Substitutions in a Minibinder Against an AraC-Type DNA-Binding Protein

The target, from a Balneolaceae AraC-type DNA-binding protein: MSAESLHISESVERLNANLRQVAQVVEWADLMGYQNPKKFSRRFLRHYAVRPCRMLVSVRLQSIYKLLKAGQYSNFEIARRHSLPDEKALNKFVNYHLGCCPSKLEAMNEDRFEEKMEKFGSKIR

The starting 65-residue minibinder: EEEARRMLRRVIRRIDERVARGEVSPAEQRFAYGRAALFALARFGVPLERAQELVREVAREVARE

Co-folded model of the target and the binder:
């Protein structure tokens, strides 16, 4: 049977199910069965009209926000669930992309978080 | 799906207000709507085609307010 790549429409669902293992586009492409990450990226861009690196960060940030709001995991476990080695790495990731620490992110209501994510998408290509 | 609609109402209302204030062009508005559909996909797992349909439905509802 064919070992061909999965359909690109499944890519975001598969990413969400594998955040422990996937933090980079090359890993995402591999998850989807693409031998060539450039082919994955071109198909992704054609289908979603956004570069896969942008979607990857968006999905990771939204998952992190969800878990912070749920309050069931320590920041260390949240980091581990997103392919980050420890809490320090989680802090750097959130601060780099959103300009705030995980504590401030946790304090944001959904409206404020959504506004933050909109500015992220419009200011950073 | 109801959570996605609630989020989209918040996001689209903000986009439309910026357009009304002249801060966002109609072309930028279309791009912002596209990003909103991607938020619904990324956050709630709503398939892209459905998310785009939801954005259109919500945009019409918000415009009638």
């Amino acid at each position: 049977m064919s070992a061909e790549s999965l359909h690109i429409s499944e890519s975001v669902e598969r990413l969400n199910a594998n955040l422990r293992q996937v933090a980079q586009v090359v890993e995402w492409a591999d998850l989807m069965g693409y031998q060539n990450p450039k082919k994955f990226s071109r198909r992704f861009l054609r289908h979603y009209a956004v570069r896969p690196c942008r979607m990857l960060v968006s999905v990771r940030l939204q998952s992190i926000y969800k878990l912070l709001k749920a309050g069931q995991y320590s920041n260390f476990e949240i980091a581990r669930r997103h392919s980050l080695p420890d809490e320090k790495a989680l802090n750097k990731f959130v601060n780099y992309h959103l300009g705030c620490c995980p504590s401030k992110l946790e304090a944001m209501n959904e409206d404020r978080f959504e506004e933050k994510m909109e500015k992220f998408g419009s200011k950073i290509r | 799906e109801e959570e996605a609609r609630r989020m989209l109402r918040r996001v689209i209302r903000r986009i439309d207000e910026r357009v009304a204030r002249g801060e966002v062009s109609p072309a930028e508005q279309r791009f912002a709507y596209g990003r909103a559909a991607l938020f619904a996909l990324a956050r709630f797992g709503v398939p892209l085609e459905r998310a785009q349909e939801l954005v259109r439905e919500v945009a019409r509802e918000v415009a009638r307010e």

The target site was mostly helical, with an acidic stretch (Glu110, Asp111, Glu114, Glu115, Glu118) and a largely nonpolar patch (Val12, Tyr48, Val50, Met55, Val59). The binder's first helix faced the acidic stretch with arginines, while its second and third laid leucines on the patch. All structures and binding effects here were computed, and however plausible, none was measured.

Design 1. The binder with R18H, L41V and A42Q was predicted to underperform the running best, the starting design, by far. Binder Arg18 had formed a salt bridge with target Glu118, Leu41 had rested on target Val12 and Tyr48, and Ala42 had grazed the surface around target Val59. No reliable pose emerged, so lost charge, reduced packing and crowding were all possible causes.

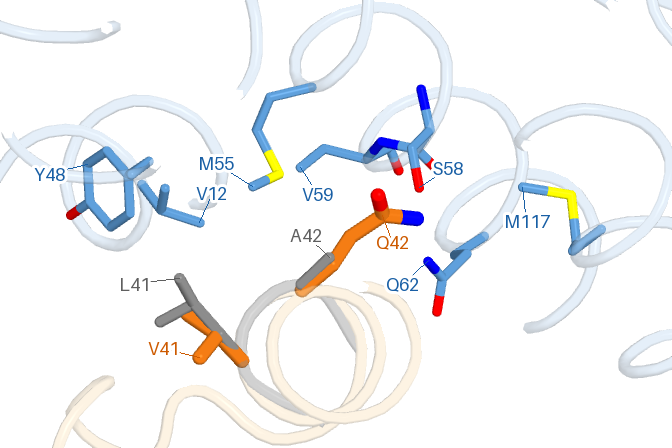
A42Q and L41V, overlaid on the earlier pose near target Val12, Tyr48 and Val59, with old side chains gray, new ones orange and target residues blue. These views use one predicted model apiece and draw its polar contacts as dashes; only those that persist from model to model count as bonds in the text.

Design 2. With M7F, the binder appeared in the prediction to bind much less tightly. Met7, in the first helix, had lain against target Glu114. A rigid ring may have fitted less easily here than flexible methionine, but the variant could not be placed well enough to tell.

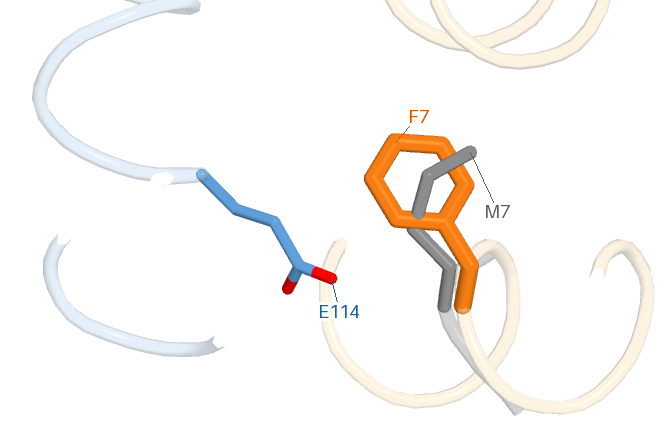
M7F beside target Glu114.

Design 3. The V11Q substitution reduced predicted affinity. Binder Val11 had only brushed target Glu114, and glutamine brushed both Glu114 and Glu118. Binder Arg14 gained a salt bridge to Glu114, and Ala42 a backbone hydrogen bond to target Asn16, so the contacts did not explain the decline.

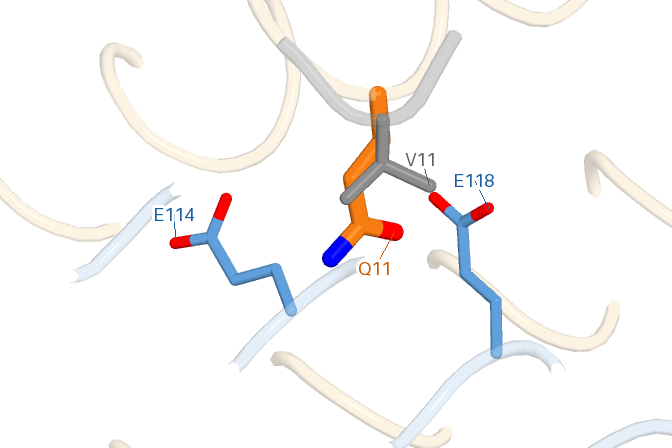
V11Q near target Glu114 and Glu118.

Design 4. With V11Q, A42V and F44Y, the binder was expected to rank above the running best, and all three were carried forward. In the second helix, Val42 packed against target Val59 and Gln62, which alanine had scarcely reached, plausibly filling spare room. Gln11 still only brushed target Glu114, and position 44 made no lasting contact before or after. Binder Arg43 lost its salt bridge to Glu114 while Arg14 gained one. Since V11Q alone had hurt, the gain presumably needed A42V, F44Y or both.

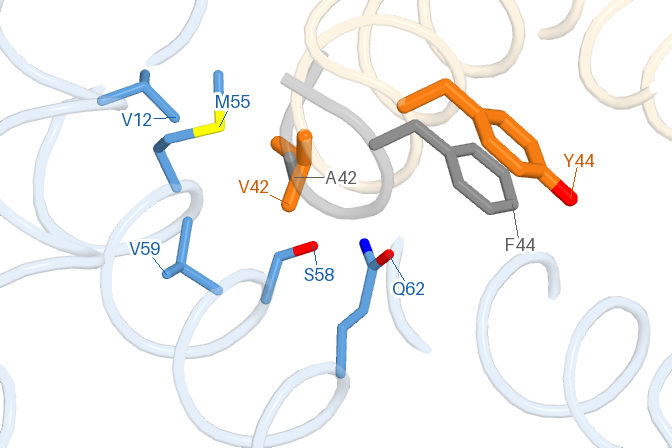
A42V and F44Y, with target Met55, Val59 and Gln62.

Design 5. The binder with R18F, L38E and V42P fell far short of the running best in the prediction and had no dependable pose. Binder Arg18 had paired with target Glu118, Leu38 had covered target Val50 and Met55, and Val42 had met target Val59 and Gln62. Removing a salt bridge, putting charge on a nonpolar surface and inserting proline into a helix could each have been costly.

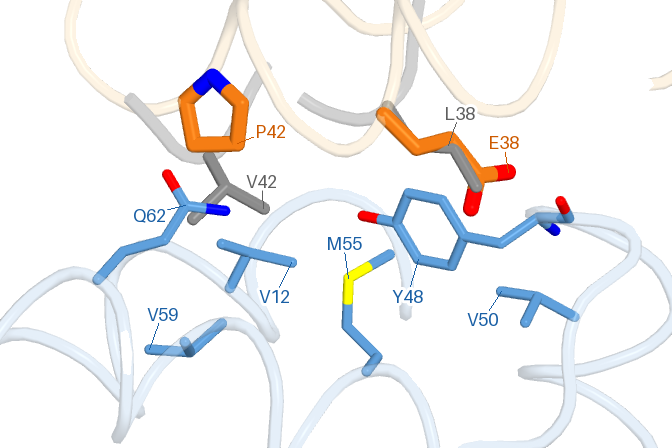
V42P and L38E, overlaid on the earlier pose near target Val50, Met55 and Val59.

Design 6. With R14L and R18G, the modelled binder appeared to bind far less tightly, and its placement was uncertain. Binder Arg14 had bridged to target Asp111, Glu114 and Glu118, and Arg18 to Glu118. Neither replacement carried a charge, which probably weakened attraction to the acidic stretch.

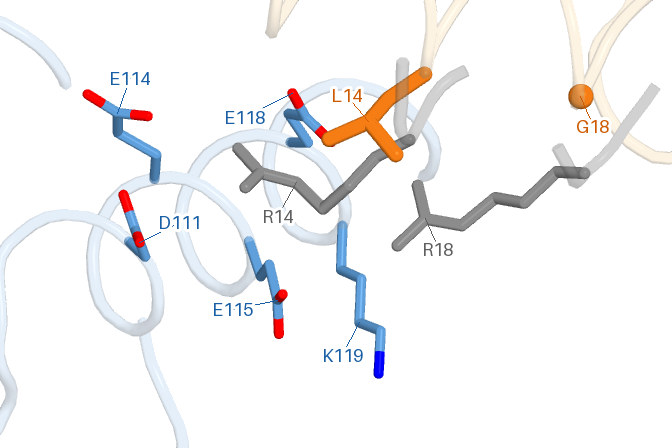
R14L and R18G facing target Asp111, Glu114 and Glu118.

Design 7. Together, Q11R, I15H and V42G sharply reduced predicted affinity, leaving no convincing complex. Binder Gln11 had made only slight contact with the target, and Ile15 nothing steady. Glycine removed the side chain that had met target Val59 and Gln62 and tends to loosen helices, but its share of the loss was unknown.

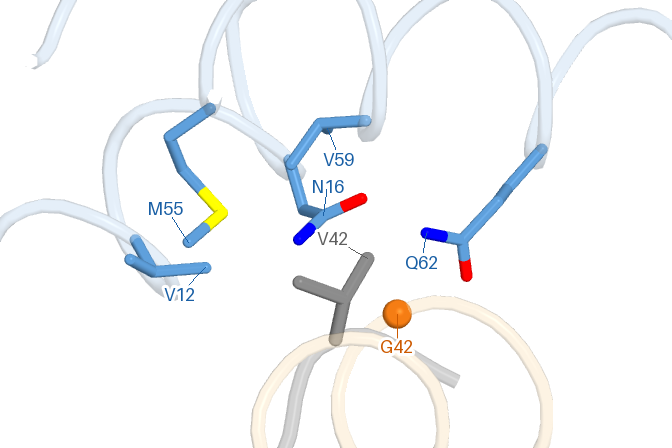
V42G near target Val59 and Gln62.

Design 8. With R10M and L48H, the binder was expected to rank below the running best. Binder Arg10 had formed salt bridges with target Glu110 and Glu114, whereas neutral methionine made no stable contact. In the third helix, Leu48 had leaned on target His47 and Tyr48; histidine met Val12 and Tyr48 as the pose shifted. The lost charge pairs were a plausible cause, though not an isolated one.

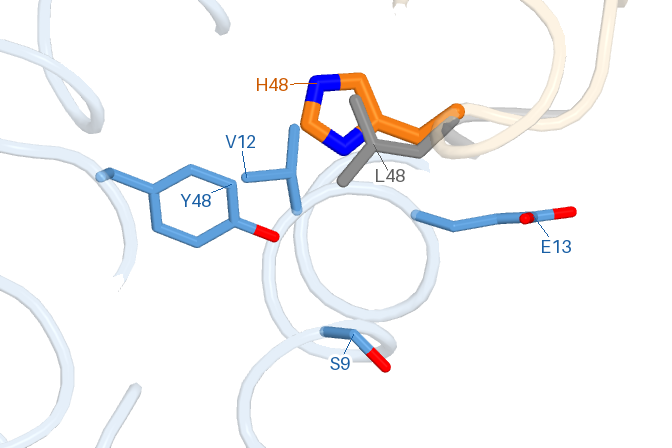
L48H near target Val12 and Tyr48, with the old binder overlaid on the new pose.

Design 9. The binder with R35S and L38F was predicted to underperform the running best. Binder Arg35 had touched target Gly121 and Ser122, close to the like-charged Arg54; serine instead hydrogen-bonded to the backbone of target Met117. Phe38 kept leucine's contacts with target Val50 and Met55 and added Gly121. Losses elsewhere, including the bridge from binder Arg14 to target Asp111, may have outweighed these gains.

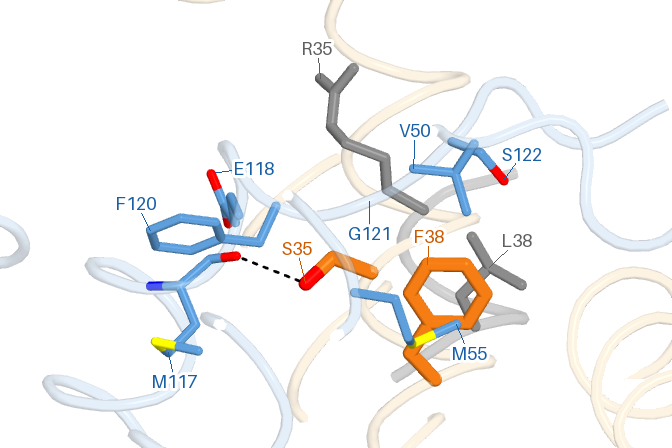
L38F and R35S among target Val50, Met55, Met117 and Gly121.

Design 10. With R14L, V42I and L48V, the binder appeared by computation to hold the target much more weakly. No trustworthy pose showed how the larger Ile42 fitted beside target Val59, or whether the shorter Val48 reached target His47 and Tyr48. As in design 6, losing the salt bridges of binder Arg14 was a suspect.

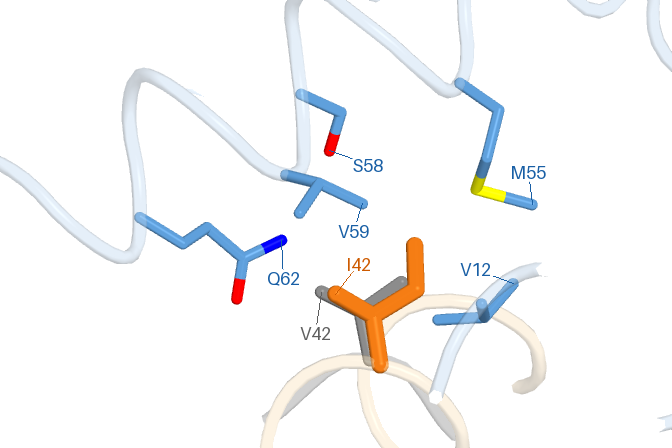
V42I, overlaid on the earlier pose near target Val59 and Gln62.

Design 11. The L41N substitution greatly reduced predicted affinity, and the binder found no clear pose. Its Leu41 had packed against target Val12. Asparagine is shorter, polar and less suited to a helix, so this lone change suggested that the position needed nonpolar packing, helical stability or both.

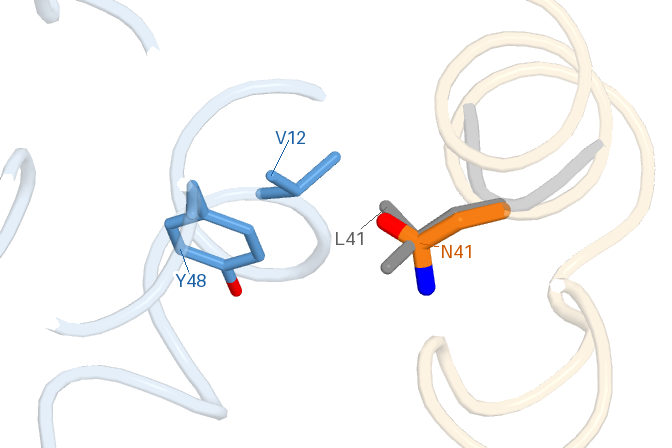
L41N, overlaid on the earlier pose near target Val12 and Tyr48.

Design 12. With R14T and L41F, the binder was expected to rank far below the running best. Threonine could not replace the salt bridges of binder Arg14, and phenylalanine may have been too bulky where leucine had met target Val12. The model offered no firm pose to separate these explanations.

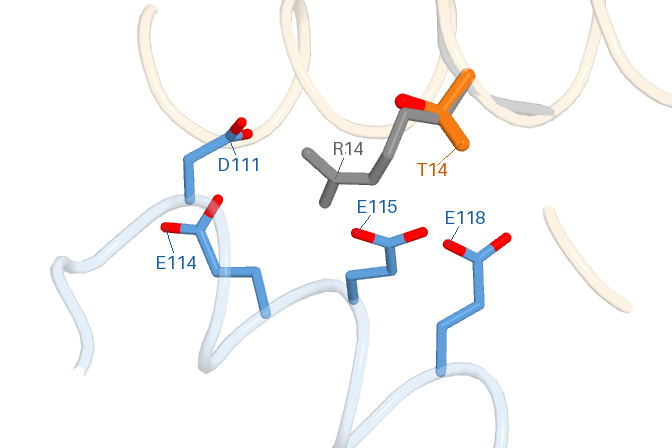
R14T, overlaid on the earlier pose near target Asp111, Glu114 and Glu118.

Design 13. The binder with R18K and F39D trailed the running best in the prediction. Lys18 preserved the salt bridge to target Glu118. Binder Phe39 had packed against target Gln62, Phe113, Glu114 and Met117, whereas aspartate kept only Gln62 and brought negative charge near Glu114. Lost packing and repulsion made F39D the likelier cause.

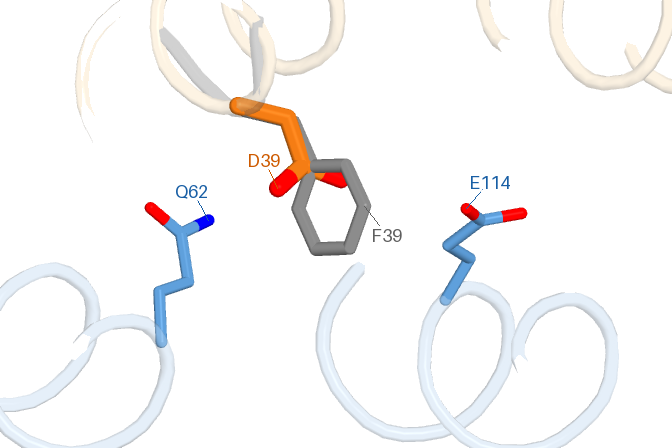
F39D near target Gln62 and Glu114, with the old binder overlaid on the new pose.

Design 14. With E1D and F31L, the modelled binder appeared to bind more tightly, and it became the running best. Neither position, at the binder's N-terminus and in its second helix respectively, touched the target steadily before or after. The contacts left this gain unexplained.

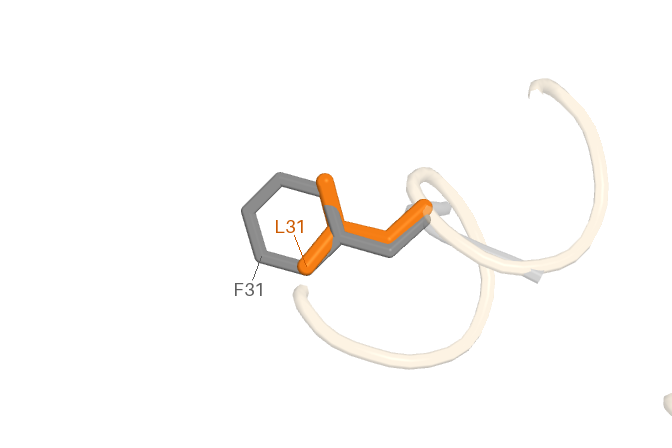
F31L, with no target residue close enough to draw.

Design 15. The R10E and R35N substitutions cut predicted affinity steeply and gave no credible pose. Binder Arg10 had paired with target Glu110 and Glu114, which would probably repel glutamate. Asparagine also shortened the side chain that had reached target Gly121 and Ser122, so charge reversal may not have acted alone.

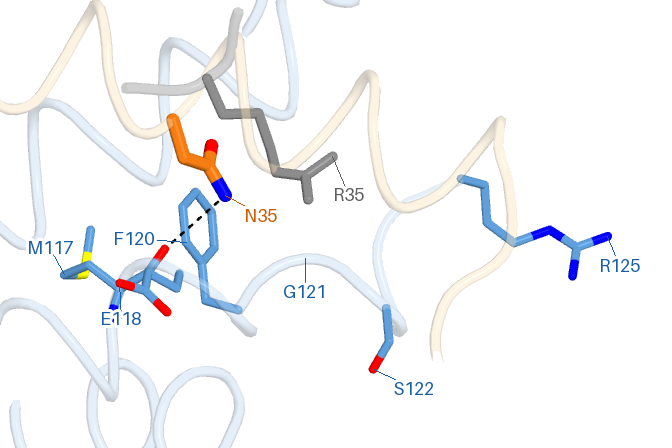
R35N near target Gly121 and Ser122.

Design 16. With R14H, L38M and L41V, the binder was expected to rank well below the running best, and its pose was unresolved. Mostly neutral histidine was probably a poor stand-in for Arg14 at the acidic stretch. The two leucine replacements could also have disturbed packing on target Val50, Met55 and Val12.

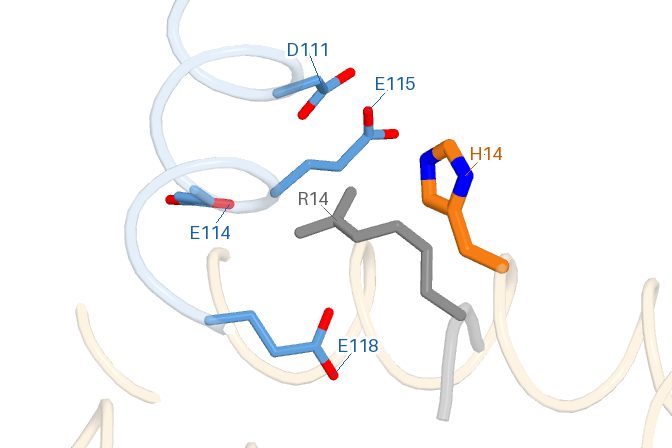
R14H facing target Asp111, Glu114 and Glu118.

Design 17. The binder with M7F was predicted to outbind the running best and replaced it. Phe7 lay against target Glu114 as methionine had, but the pose shifted. Binder Gln11 gained a hydrogen bond to Glu114, and Leu31 and Arg35 reached target Ala49 and Val50 respectively, while Arg14 lost its bridge to Glu118. The same substitution had hurt badly in design 2, so its effect evidently depended on the substitutions kept since.

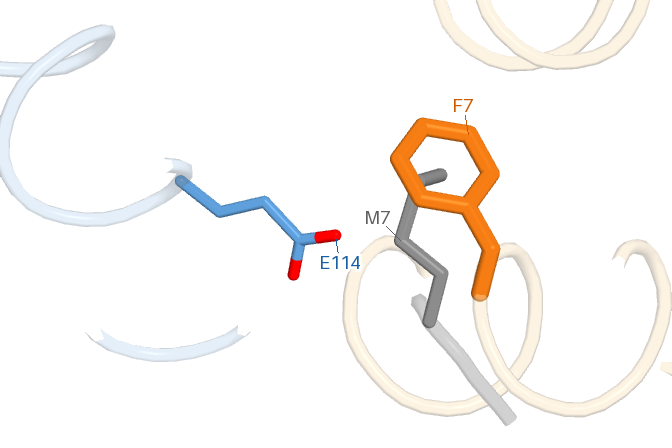
M7F beside target Glu114.

Design 17 was the best overall, carrying E1D, M7F, V11Q, F31L, A42V and F44Y. It had a confidently modelled interface and was predicted to bind far better than the start.

Its sequence: DEEARRFLRRQIRRIDERVARGEVSPAEQRLAYGRAALFALVRYGVPLERAQELVREVAREVARE

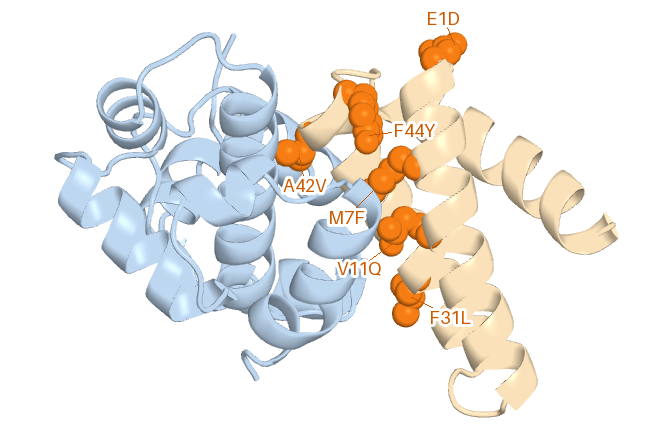
The final complex, with the target pale blue, the binder pale orange and side chains differing from the start as orange spheres.

Against the target's acidic stretch, the predictions favored positive charge at binder positions 10, 14 and 43. In the final model all three arginines paired with target Glu114, Arg10 and Arg43 also with Glu110, and Arg10 with Asp111. Binder Gln11 and Tyr44 added hydrogen bonds to this stretch, and Phe7 added packing, though it helped only in the later background.

Along the second helix, the predictions favored nonpolar side chains of suitable size: binder Leu38 against target Val12 and Tyr48, Phe39 against target Met55, Ser58 and Gln62, and a compact Val42 against target Val59 and Gln62. Leucine was also preferred at binder position 41, which ended beside target Glu13.

They disfavored removing or reversing the charge at binder positions 10 and 14, acidic residues at 38 or 39, asparagine at 41, and proline or glycine at 42. Of these warnings, only the one at position 41 rested on a substitution tested alone.